The target is a bacterial DNA methyltransferase: MTKLYNLKRQKQTRRRLRRDRTKAEAILWSRLRNRQLGYKFRRQYGIGKYVVDFCCPSVKLVVELDGGIHNSPEQAIKDRRRQKFLEDLGLRVKRYLNKDVASNLDDVLKDLFKVCKDLSVGEE

The starting design is a 91-residue minibinder: SARAYRERLREEVKRLMDAYMARVEKAHDAYHEAIARGASGRAIRRAKARFLRLAAIFAEKQERFIASVEDEGDTEGLERVIRQLEALLRQ

Here is the predicted structure of the unmutated complex.
Amino acid sequence: MTKLYNLKRQKQTRRRLRRDRTKAEAILWSRLRNRQLGYKFRRQYGIGKYVVDFCCPSVKLVVELDGGIHNSPEQAIKDRRRQKFLEDLGLRVKRYLNKDVASNLDDVLKDLFKVCKDLSVGEE
Amino acid sequence: SARAYRERLREEVKRLMDAYMARVEKAHDAYHEAIARGASGRAIRRAKARFLRLAAIFAEKQERFIASVEDEGDTEGLERVIRQLEALLRQ
């Protein structure tokens, strides 16, 4: 399966992997979809061989939800490779804890809007 | 049918985008291989620049494809993306 056409593949369920992540993703998407912050976000967006939780391509912003889980050395290597690929593309990566999305959503949205606005000014 | 034709176009875009992404990933690998072997700063900058050019083109085509999928009647958009990707892959 190629990551290029993530709109169809991102609708495949991943809910058995992480229940809390799925809930936080749904909560955040409910406020990002339909340009509610003034920017077009896409969810489960393909960037090379990686699928990111959300992306606003127009300002080169990636949003990742994080459970705060400690990683094995093997997972840490994979995370560094992923991060390097995204950074080499010029993408800004913002990470929010699942619990902050669930409990501090307005603060998360305010931060995201500011980041998008700052990136818009520097992007053209 | 129009729906069946659009689905064939979507499948063709996916195939072509996979082929182009393979070039982007090769360019990224080449950039990091240049770093690992201690290539000159100029060679490293050239490798990075090539990777970024290919990646920017891919990102543009991906967004055009997604927009055409979201507009179910945009068969012309799908055809245009196909022609553009075919031209890029011939280079």
């Amino acid at each position: 399966m190629t990551k290029l056409y993530n709109l169809k593949r991102q609708k495949q369920t991943r809910r058995r992997l992480r229940r809390d992540r799925t809930k936080a993703e749904a909560i955040l998407w409910s406020r990002l979809r339909n340009r509610q912050l003034g920017y077009k976000f896409r969810r489960q967006y393909g960037i090379g061989k990686y699928v990111v939780d959300f992306c606003c391509p127009s300002v080169k912003l990636v949003v990742e939800l994080d459970g705060g889980i400690h990683n094995s050395p093997e997972q840490a290597i994979k995370d560094r490779r992923r991060q390097k690929f995204l950074e080499d593309l010029g993408l800004r990566v913002k990470r929010y804890l699942n619990k902050d999305v669930a409990s501090n959503l307005d603060d998360v949205l305010k931060d995201l809007f500011k980041v998008c606005k700052d990136l818009s000014v520097g992007e053209e | 049918s129009a729906r069946a034709y659009r689905e064939r176009l979507r499948e063709e875009v996916k195939r072509l985008m996979d082929a182009y992404m393979a070039r982007v990933e090769k360019a990224h690998d080449a950039y990091h291989e240049a770093i690992a072997r201690g290539a000159s700063g100029r060679a490293i900058r050239r490798a990075k620049a090539r990777f970024l050019r290919l990646a920017a083109i891919f990102a543009e085509k991906q967004e055009r494809f997604i927009a055409s999928v979201e507009d179910e009647g945009d068969t012309e958009g799908l055809e245009r993306v196909i022609r553009q990707l075919e031209a890029l892959l011939r280079q």

The site spans a target helix carrying Phe85, Asp88 and Leu89, a strand from Tyr45 to Ile47, and loop residues Arg42, Gly48, Lys49 and Pro57. All structures and binding outcomes here are computed predictions, not assay results.

## Round 1

Binder Tyr31, on helix 1, grazes target Asp88, while binder Gln62, on helix 2, hydrogen-bonds to target Tyr45 and the Gly46 backbone. True or false: Y31W with Q62W changes binding very little.

False; predicted binding improves greatly, making this the running best. The binder shifts, setting Trp31 against target Asp88 and Trp62 against target Ile47, Cys55, Pro57 and Leu91. Burying more nonpolar surface probably outweighs the lost polar bonds, though neither mutation can be credited alone.

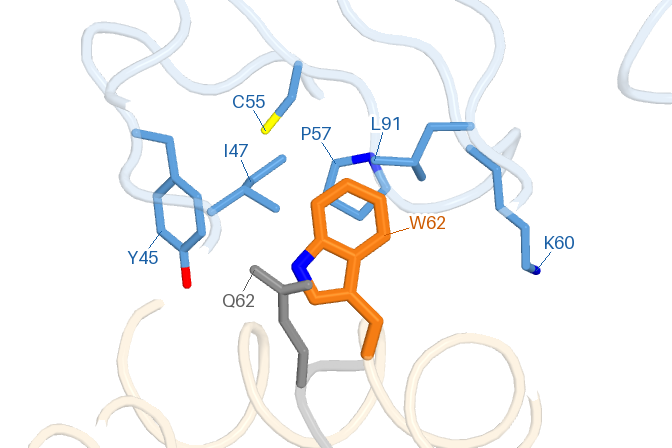
Q62W near target Ile47, Cys55, Pro57 and Leu91, with the old side chain gray, the new one orange and target residues blue. Throughout, dashed lines are the polar contacts of just the one model drawn; the text goes by what most predictions agree on, which may be fewer bonds.

## Round 2

Binder Trp62 occupies that nonpolar patch, while Tyr20 and Val69 make no lasting target contact. Is binding increased, decreased or unchanged by Y20F, W62Q and V69A together?

Decreased, and sharply, in the prediction. Gln62 regains its bonds to target Tyr45 and Gly46, and the other two positions stay out of contact. Leaving the patch may be costly in this pose, but effects within the binder could also contribute.

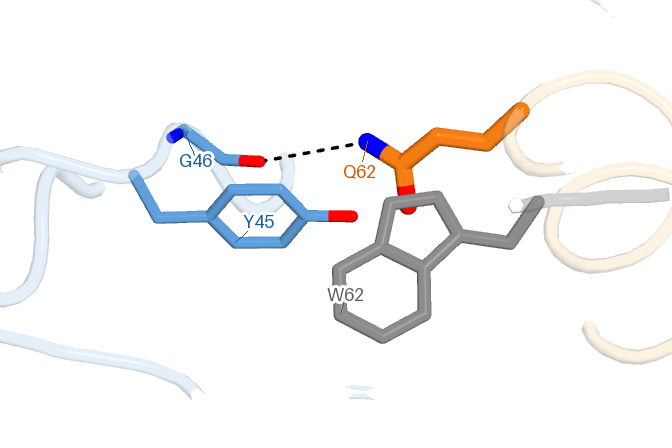
W62Q beside target Tyr45 and Gly46.

## Round 3

Binder Glu25, on helix 1, touches target Gly48, Lys49 and Phe85 and hydrogen-bonds to the Lys49 backbone. Does E25D make the binder bind better?

No, it is predicted to bind far worse. Asp25 still meets target Lys49 and Phe85 but loses Gly48 and the backbone bond. Aspartate has the same charge with one less carbon, so reach is the likely problem in this pose.

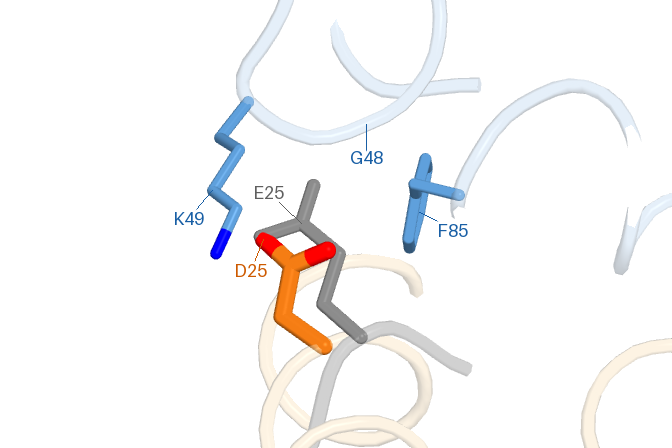
E25D with target Gly48, Lys49 and Phe85.

## Round 4

On helix 2, binder Phe51 rests on target Asp88 and Leu89, and binder Ile66 on target Arg42, Tyr45 and Pro57. After F51L and I66L, how well does the design bind?

Probably much less well than before. No reliable pose emerges, so the new contacts are unknown. Both positions stay hydrophobic, which suggests that shape matters at one or both.

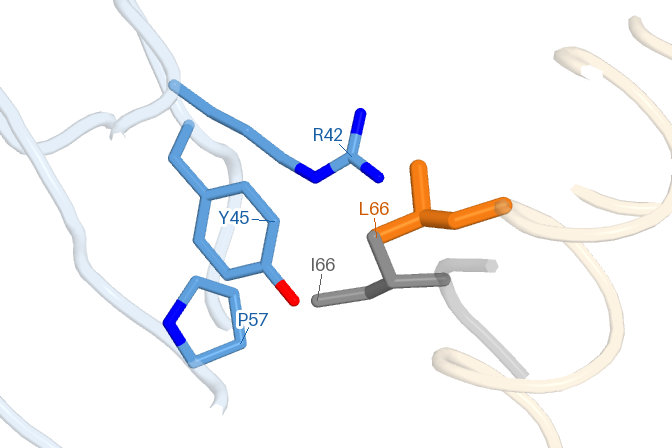
I66L with target Arg42, Tyr45 and Pro57.

## Round 5

Binder Met21 touches target Ile47, Gly48 and Phe85, binder Glu25 bonds to the target's Lys49 backbone, and binder Phe58 covers target Leu89 and Leu91. Do M21A, E25D and F58Q undermine what the running best does well?

No, they build on it: predicted binding improves, and all three are carried forward. In a shifted pose, Ala21 touches target Lys49, binder Asp25 forms a salt bridge with that lysine, and binder Gln58 hydrogen-bonds to the target's Gly48 backbone. Binder Trp62 leaves target Ile47, Cys55 and Pro57 for Gly46. E25D is unfavorable alone, so its companions probably create a geometry that suits the shorter acid.

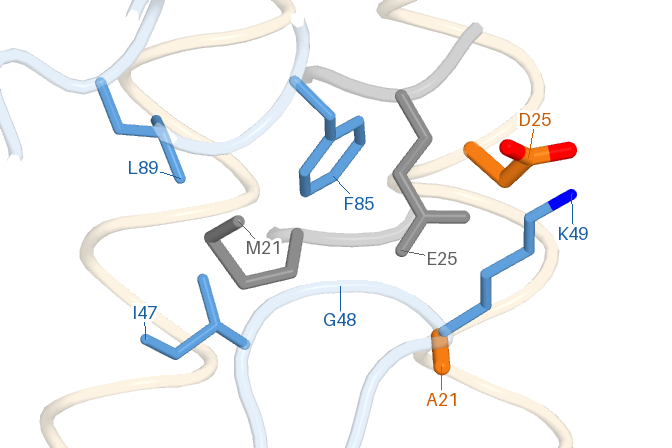
E25D and M21A near target Ile47, Gly48, Lys49 and Phe85.

## Round 6

Binder Trp31 lies against target Asp88. True or false: compared with the running best, W31E changes binding very little.

False; computed binding deteriorates severely, and the binder cannot be placed with confidence. The mutation removes a broad ring and puts an acid near an acid, so lost packing and repulsion are both plausible causes.

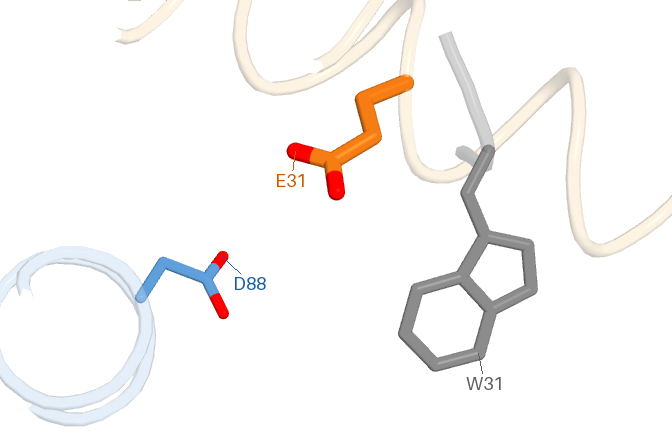
W31E beside target Asp88.

## Round 7

Binder Ala21 touches target Lys49, and binder Leu52 grazes target Asp88 and Leu89. On helix 2, Glu63 forms a salt bridge with target Arg42 and hydrogen-bonds to target Tyr45. Do A21V, L52K and E63D leave binding increased, decreased or unchanged?

Decreased, by a wide predicted margin. Val21 adds target Gly48, which binder Val24 loses, and Lys52 only brushes target Asp88. Asp63 keeps its bond to target Tyr45 but loses the salt bridge, so a shorter acid may account for part of the decline.

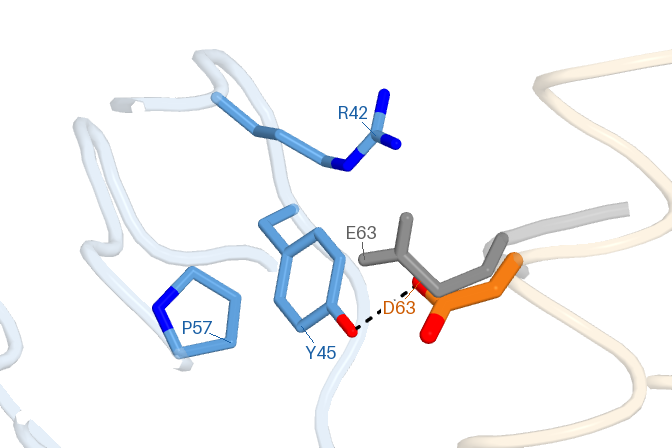
E63D with target Arg42, Tyr45 and Pro57.

## Round 8

Binder Val24 sits on target Gly48 and Phe85, binder Ala55 meets target Leu89, and binder Glu63 pairs with target Arg42. Do V24I, A55M and E63K improve binding?

No, modelled binding is far worse. Ile24 keeps the same partners and Met55 adds target Ile47, Gly48 and Phe85, but binder Lys63 has no stable contact and binder Phe51 loses target Asp88. The charge reversal may outweigh the added packing, or methionine may crowd the interface.

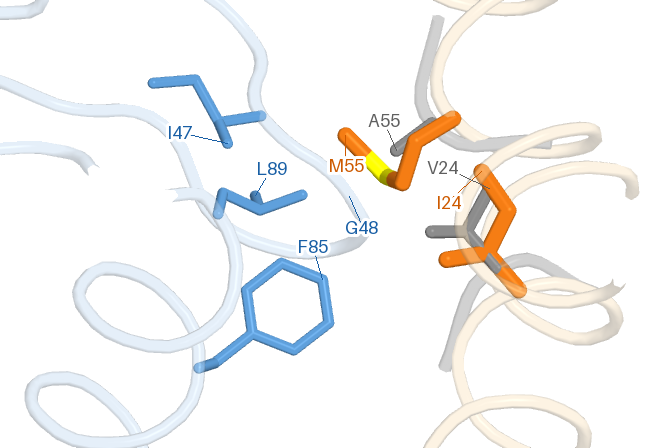
A55M and V24I with target Ile47, Gly48, Phe85 and Leu89.

## Round 9

Binder Phe51 nestles against Phe85, Asp88 and Leu89 on the target helix. After F51W, how well does this binder bind?

Probably far less well, and no dependable pose is found. Tryptophan is still aromatic, but its double ring may be too bulky for the space that phenylalanine fills.

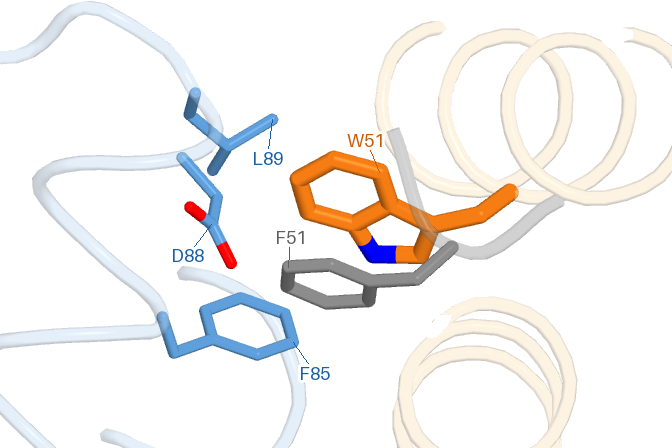
F51W with target Phe85, Asp88 and Leu89.

## Round 10

F51Y adds a hydroxyl to the same binder ring, which touches target Phe85, Asp88 and Leu89. Does it undermine the running best?

Yes, predicted binding falls steeply, and the binder's placement is uncertain. The hydroxyl may clash or be buried without a partner. Together with the tryptophan result, this suggests a close fit around phenylalanine.

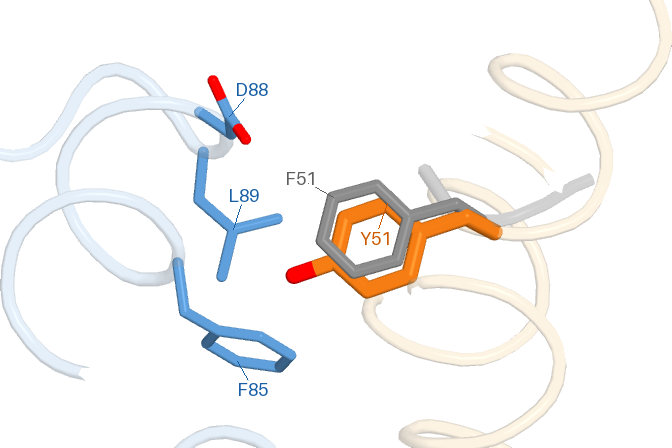
F51Y laid onto the earlier pose, with target Phe85, Asp88 and Leu89.

## Round 11

Binder Asp25 and Glu63 form salt bridges with target Lys49 and Arg42 respectively, while binder Leu52 skims the target helix. True or false: D25N, L52Y and E63K change binding very little.

False; expected binding deteriorates greatly, with no trustworthy pose to inspect. Neutralizing one acid and reversing the other presumably removes both bridges, although the tyrosine may share the blame.

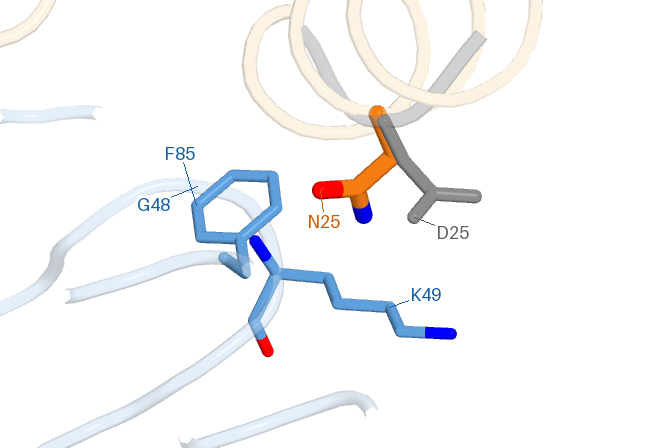
D25N laid onto the earlier pose, with target Gly48, Lys49 and Phe85.

## Round 12

Binder Asp25 pairs with target Lys49, and the binder's small Ala55 sits against target Leu89. Is binding increased, decreased or unchanged by D25N with A55K?

Decreased, heavily, in a prediction that yields no clear pose. Asparagine cannot form a salt bridge, and lysine brings a long, charged chain to a nonpolar contact. Either could be responsible.

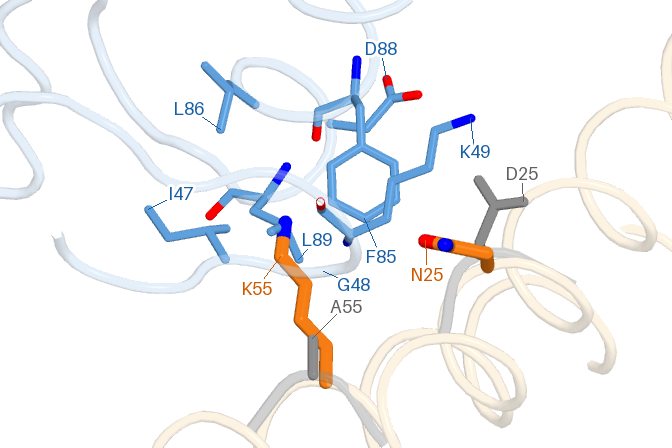
D25N and A55K laid onto the earlier pose, near target Lys49, Phe85 and Leu89.

## Round 13

Binder Leu52 lightly touches target Asp88 and Leu89, and binder Glu63 holds target Arg42 and Tyr45. Do L52I and E63R make the binder bind better?

No, it is predicted to bind much worse, and its position is unresolved. An arginine facing target Arg42 probably turns attraction into repulsion. That fits the lysine variants, though position 63 is never changed alone.

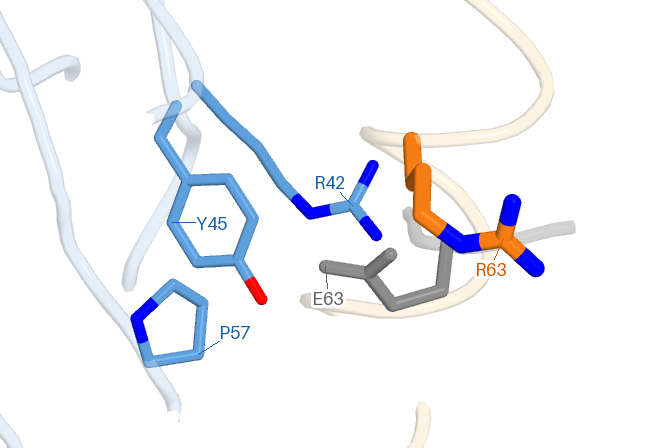
E63R with target Arg42, Tyr45 and Pro57.

## Round 14

On helix 2, binder Gln58 hydrogen-bonds to the target's Gly48 backbone, and binder Glu70 makes a second salt bridge to target Arg42. After Q58H and E70R, how well does the design bind?

Probably less well than before. His58 touches target Gly48 without the hydrogen bond, and Arg70 sits near the similarly charged target Lys40. Losing either polar interaction, or adding repulsion, could explain the drop.

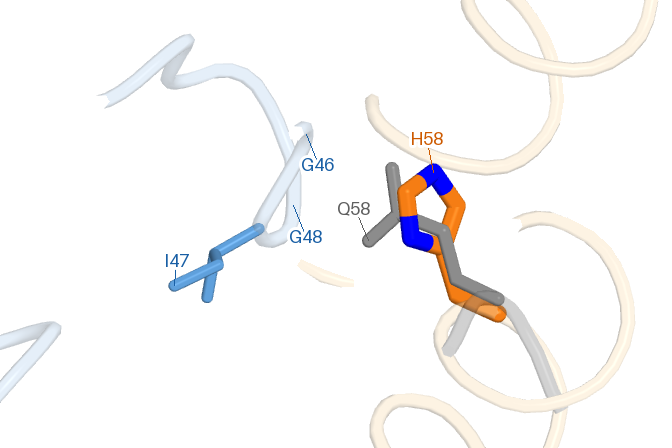
Q58H with target Gly46, Ile47 and Gly48.

## Round 15

Binder Trp62 now lies against target Tyr45 and Gly46 and hydrogen-bonds to the Gly46 backbone. Does W62Q undermine what the running best does well?

No, predicted binding improves, and this becomes the running best. Gln62 keeps the same contacts, so they do not explain the gain. Unlike in round 2, the tryptophan has already left most of its nonpolar patch, which may make its ring dispensable.

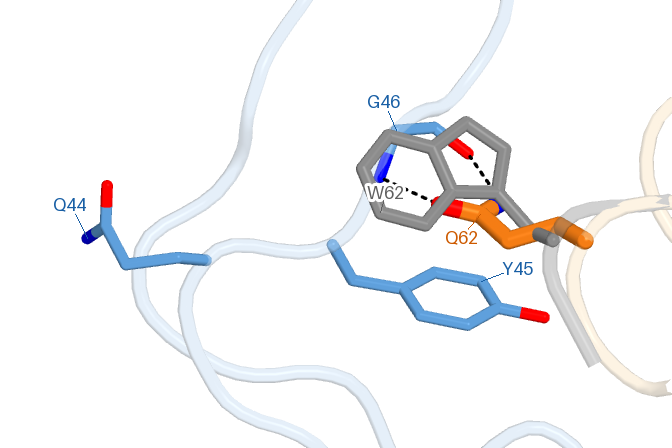
W62Q with target Gln44, Tyr45 and Gly46.

## Round 16

Binder Asp25 and Gln58 hold the target loop at Lys49 and Gly48 respectively. True or false: D25W with Q58T changes binding very little.

False; modelled binding deteriorates sharply. Trp25 touches target Lys49 without a salt bridge, and binder Thr58 falls out of steady contact. Bulk apparently cannot replace the charge, or threonine is too short to reach the backbone, or both.

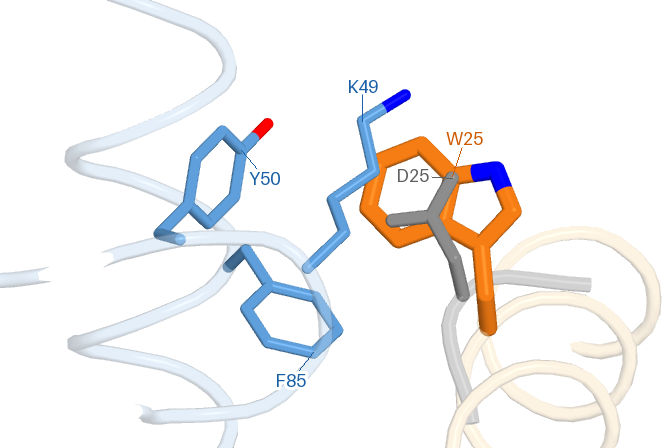
D25W with target Lys49, Tyr50 and Phe85.

## Round 17

Binder Leu52 makes only glancing contact with target Asp88 and Leu89. Does L52Y leave binding increased, decreased or unchanged?

Decreased, according to the prediction. Tyr52 hydrogen-bonds to the target's Asp88 backbone and leans on Leu89, but binder Phe51 loses its contact with that aspartate. The new interactions may come at the cost of disturbing a more valuable neighbor.

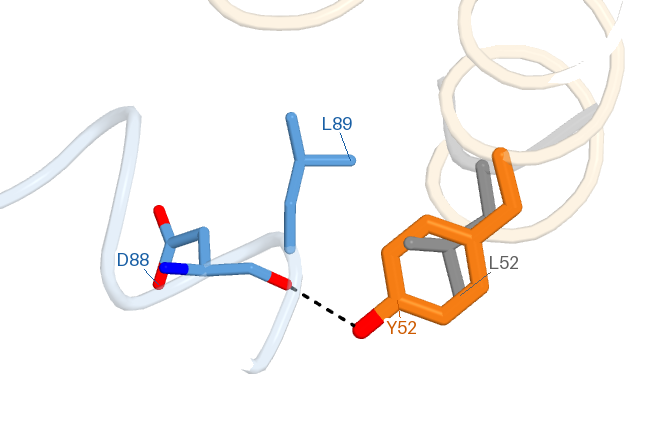
L52Y with target Asp88 and Leu89.

## What the target wants

The best design overall comes from round 15, carries M21A, E25D, Y31W and F58Q, and is predicted to bind far better than the start, with a confidently modelled interface: SARAYRERLREEVKRLMDAYAARVDKAHDAWHEAIARGASGRAIRRAKARFLRLAAIQAEKQERFIASVEDEGDTEGLERVIRQLEALLRQ

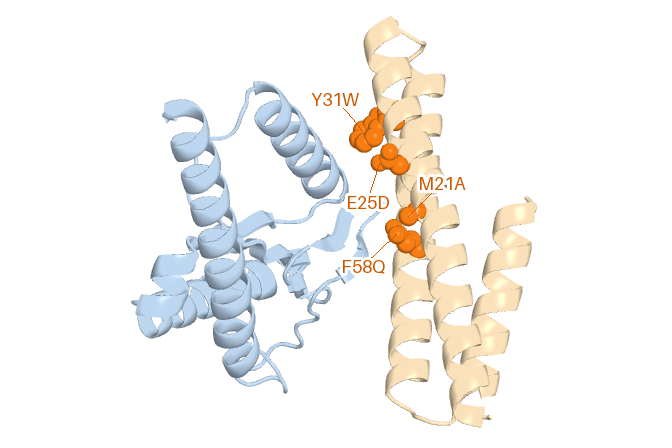
The final complex, with the target pale blue, the binder pale orange and side chains that differ from the start as orange spheres.

Against the target helix, the predictions favor phenylalanine at binder position 51 over tyrosine or tryptophan, and tryptophan at 31 over glutamate. Binder His28 and His32 hydrogen-bond to target Asp88, though neither is varied. Leucine is preferred to tyrosine at 52, and a small alanine appears to suit 55, judging from combined mutations.

Along the target's strand and loops, they favor polar side chains of suitable length: binder Asp25 for target Lys49, binder Gln58 and Gln62 for the target backbone at Gly48 and Gly46, and binder Glu63 and Glu70 for target Arg42. Binder Val24 and Ile66 supply nonpolar packing alongside.

Designs that put a positive charge at 63 or 70, remove the acid at 25 or enlarge 55 all fare worse in the predictions, although each carries other mutations too. The preferences at 25 and 62 depend on the surrounding design, so a mutation is worth reconsidering whenever the pose shifts.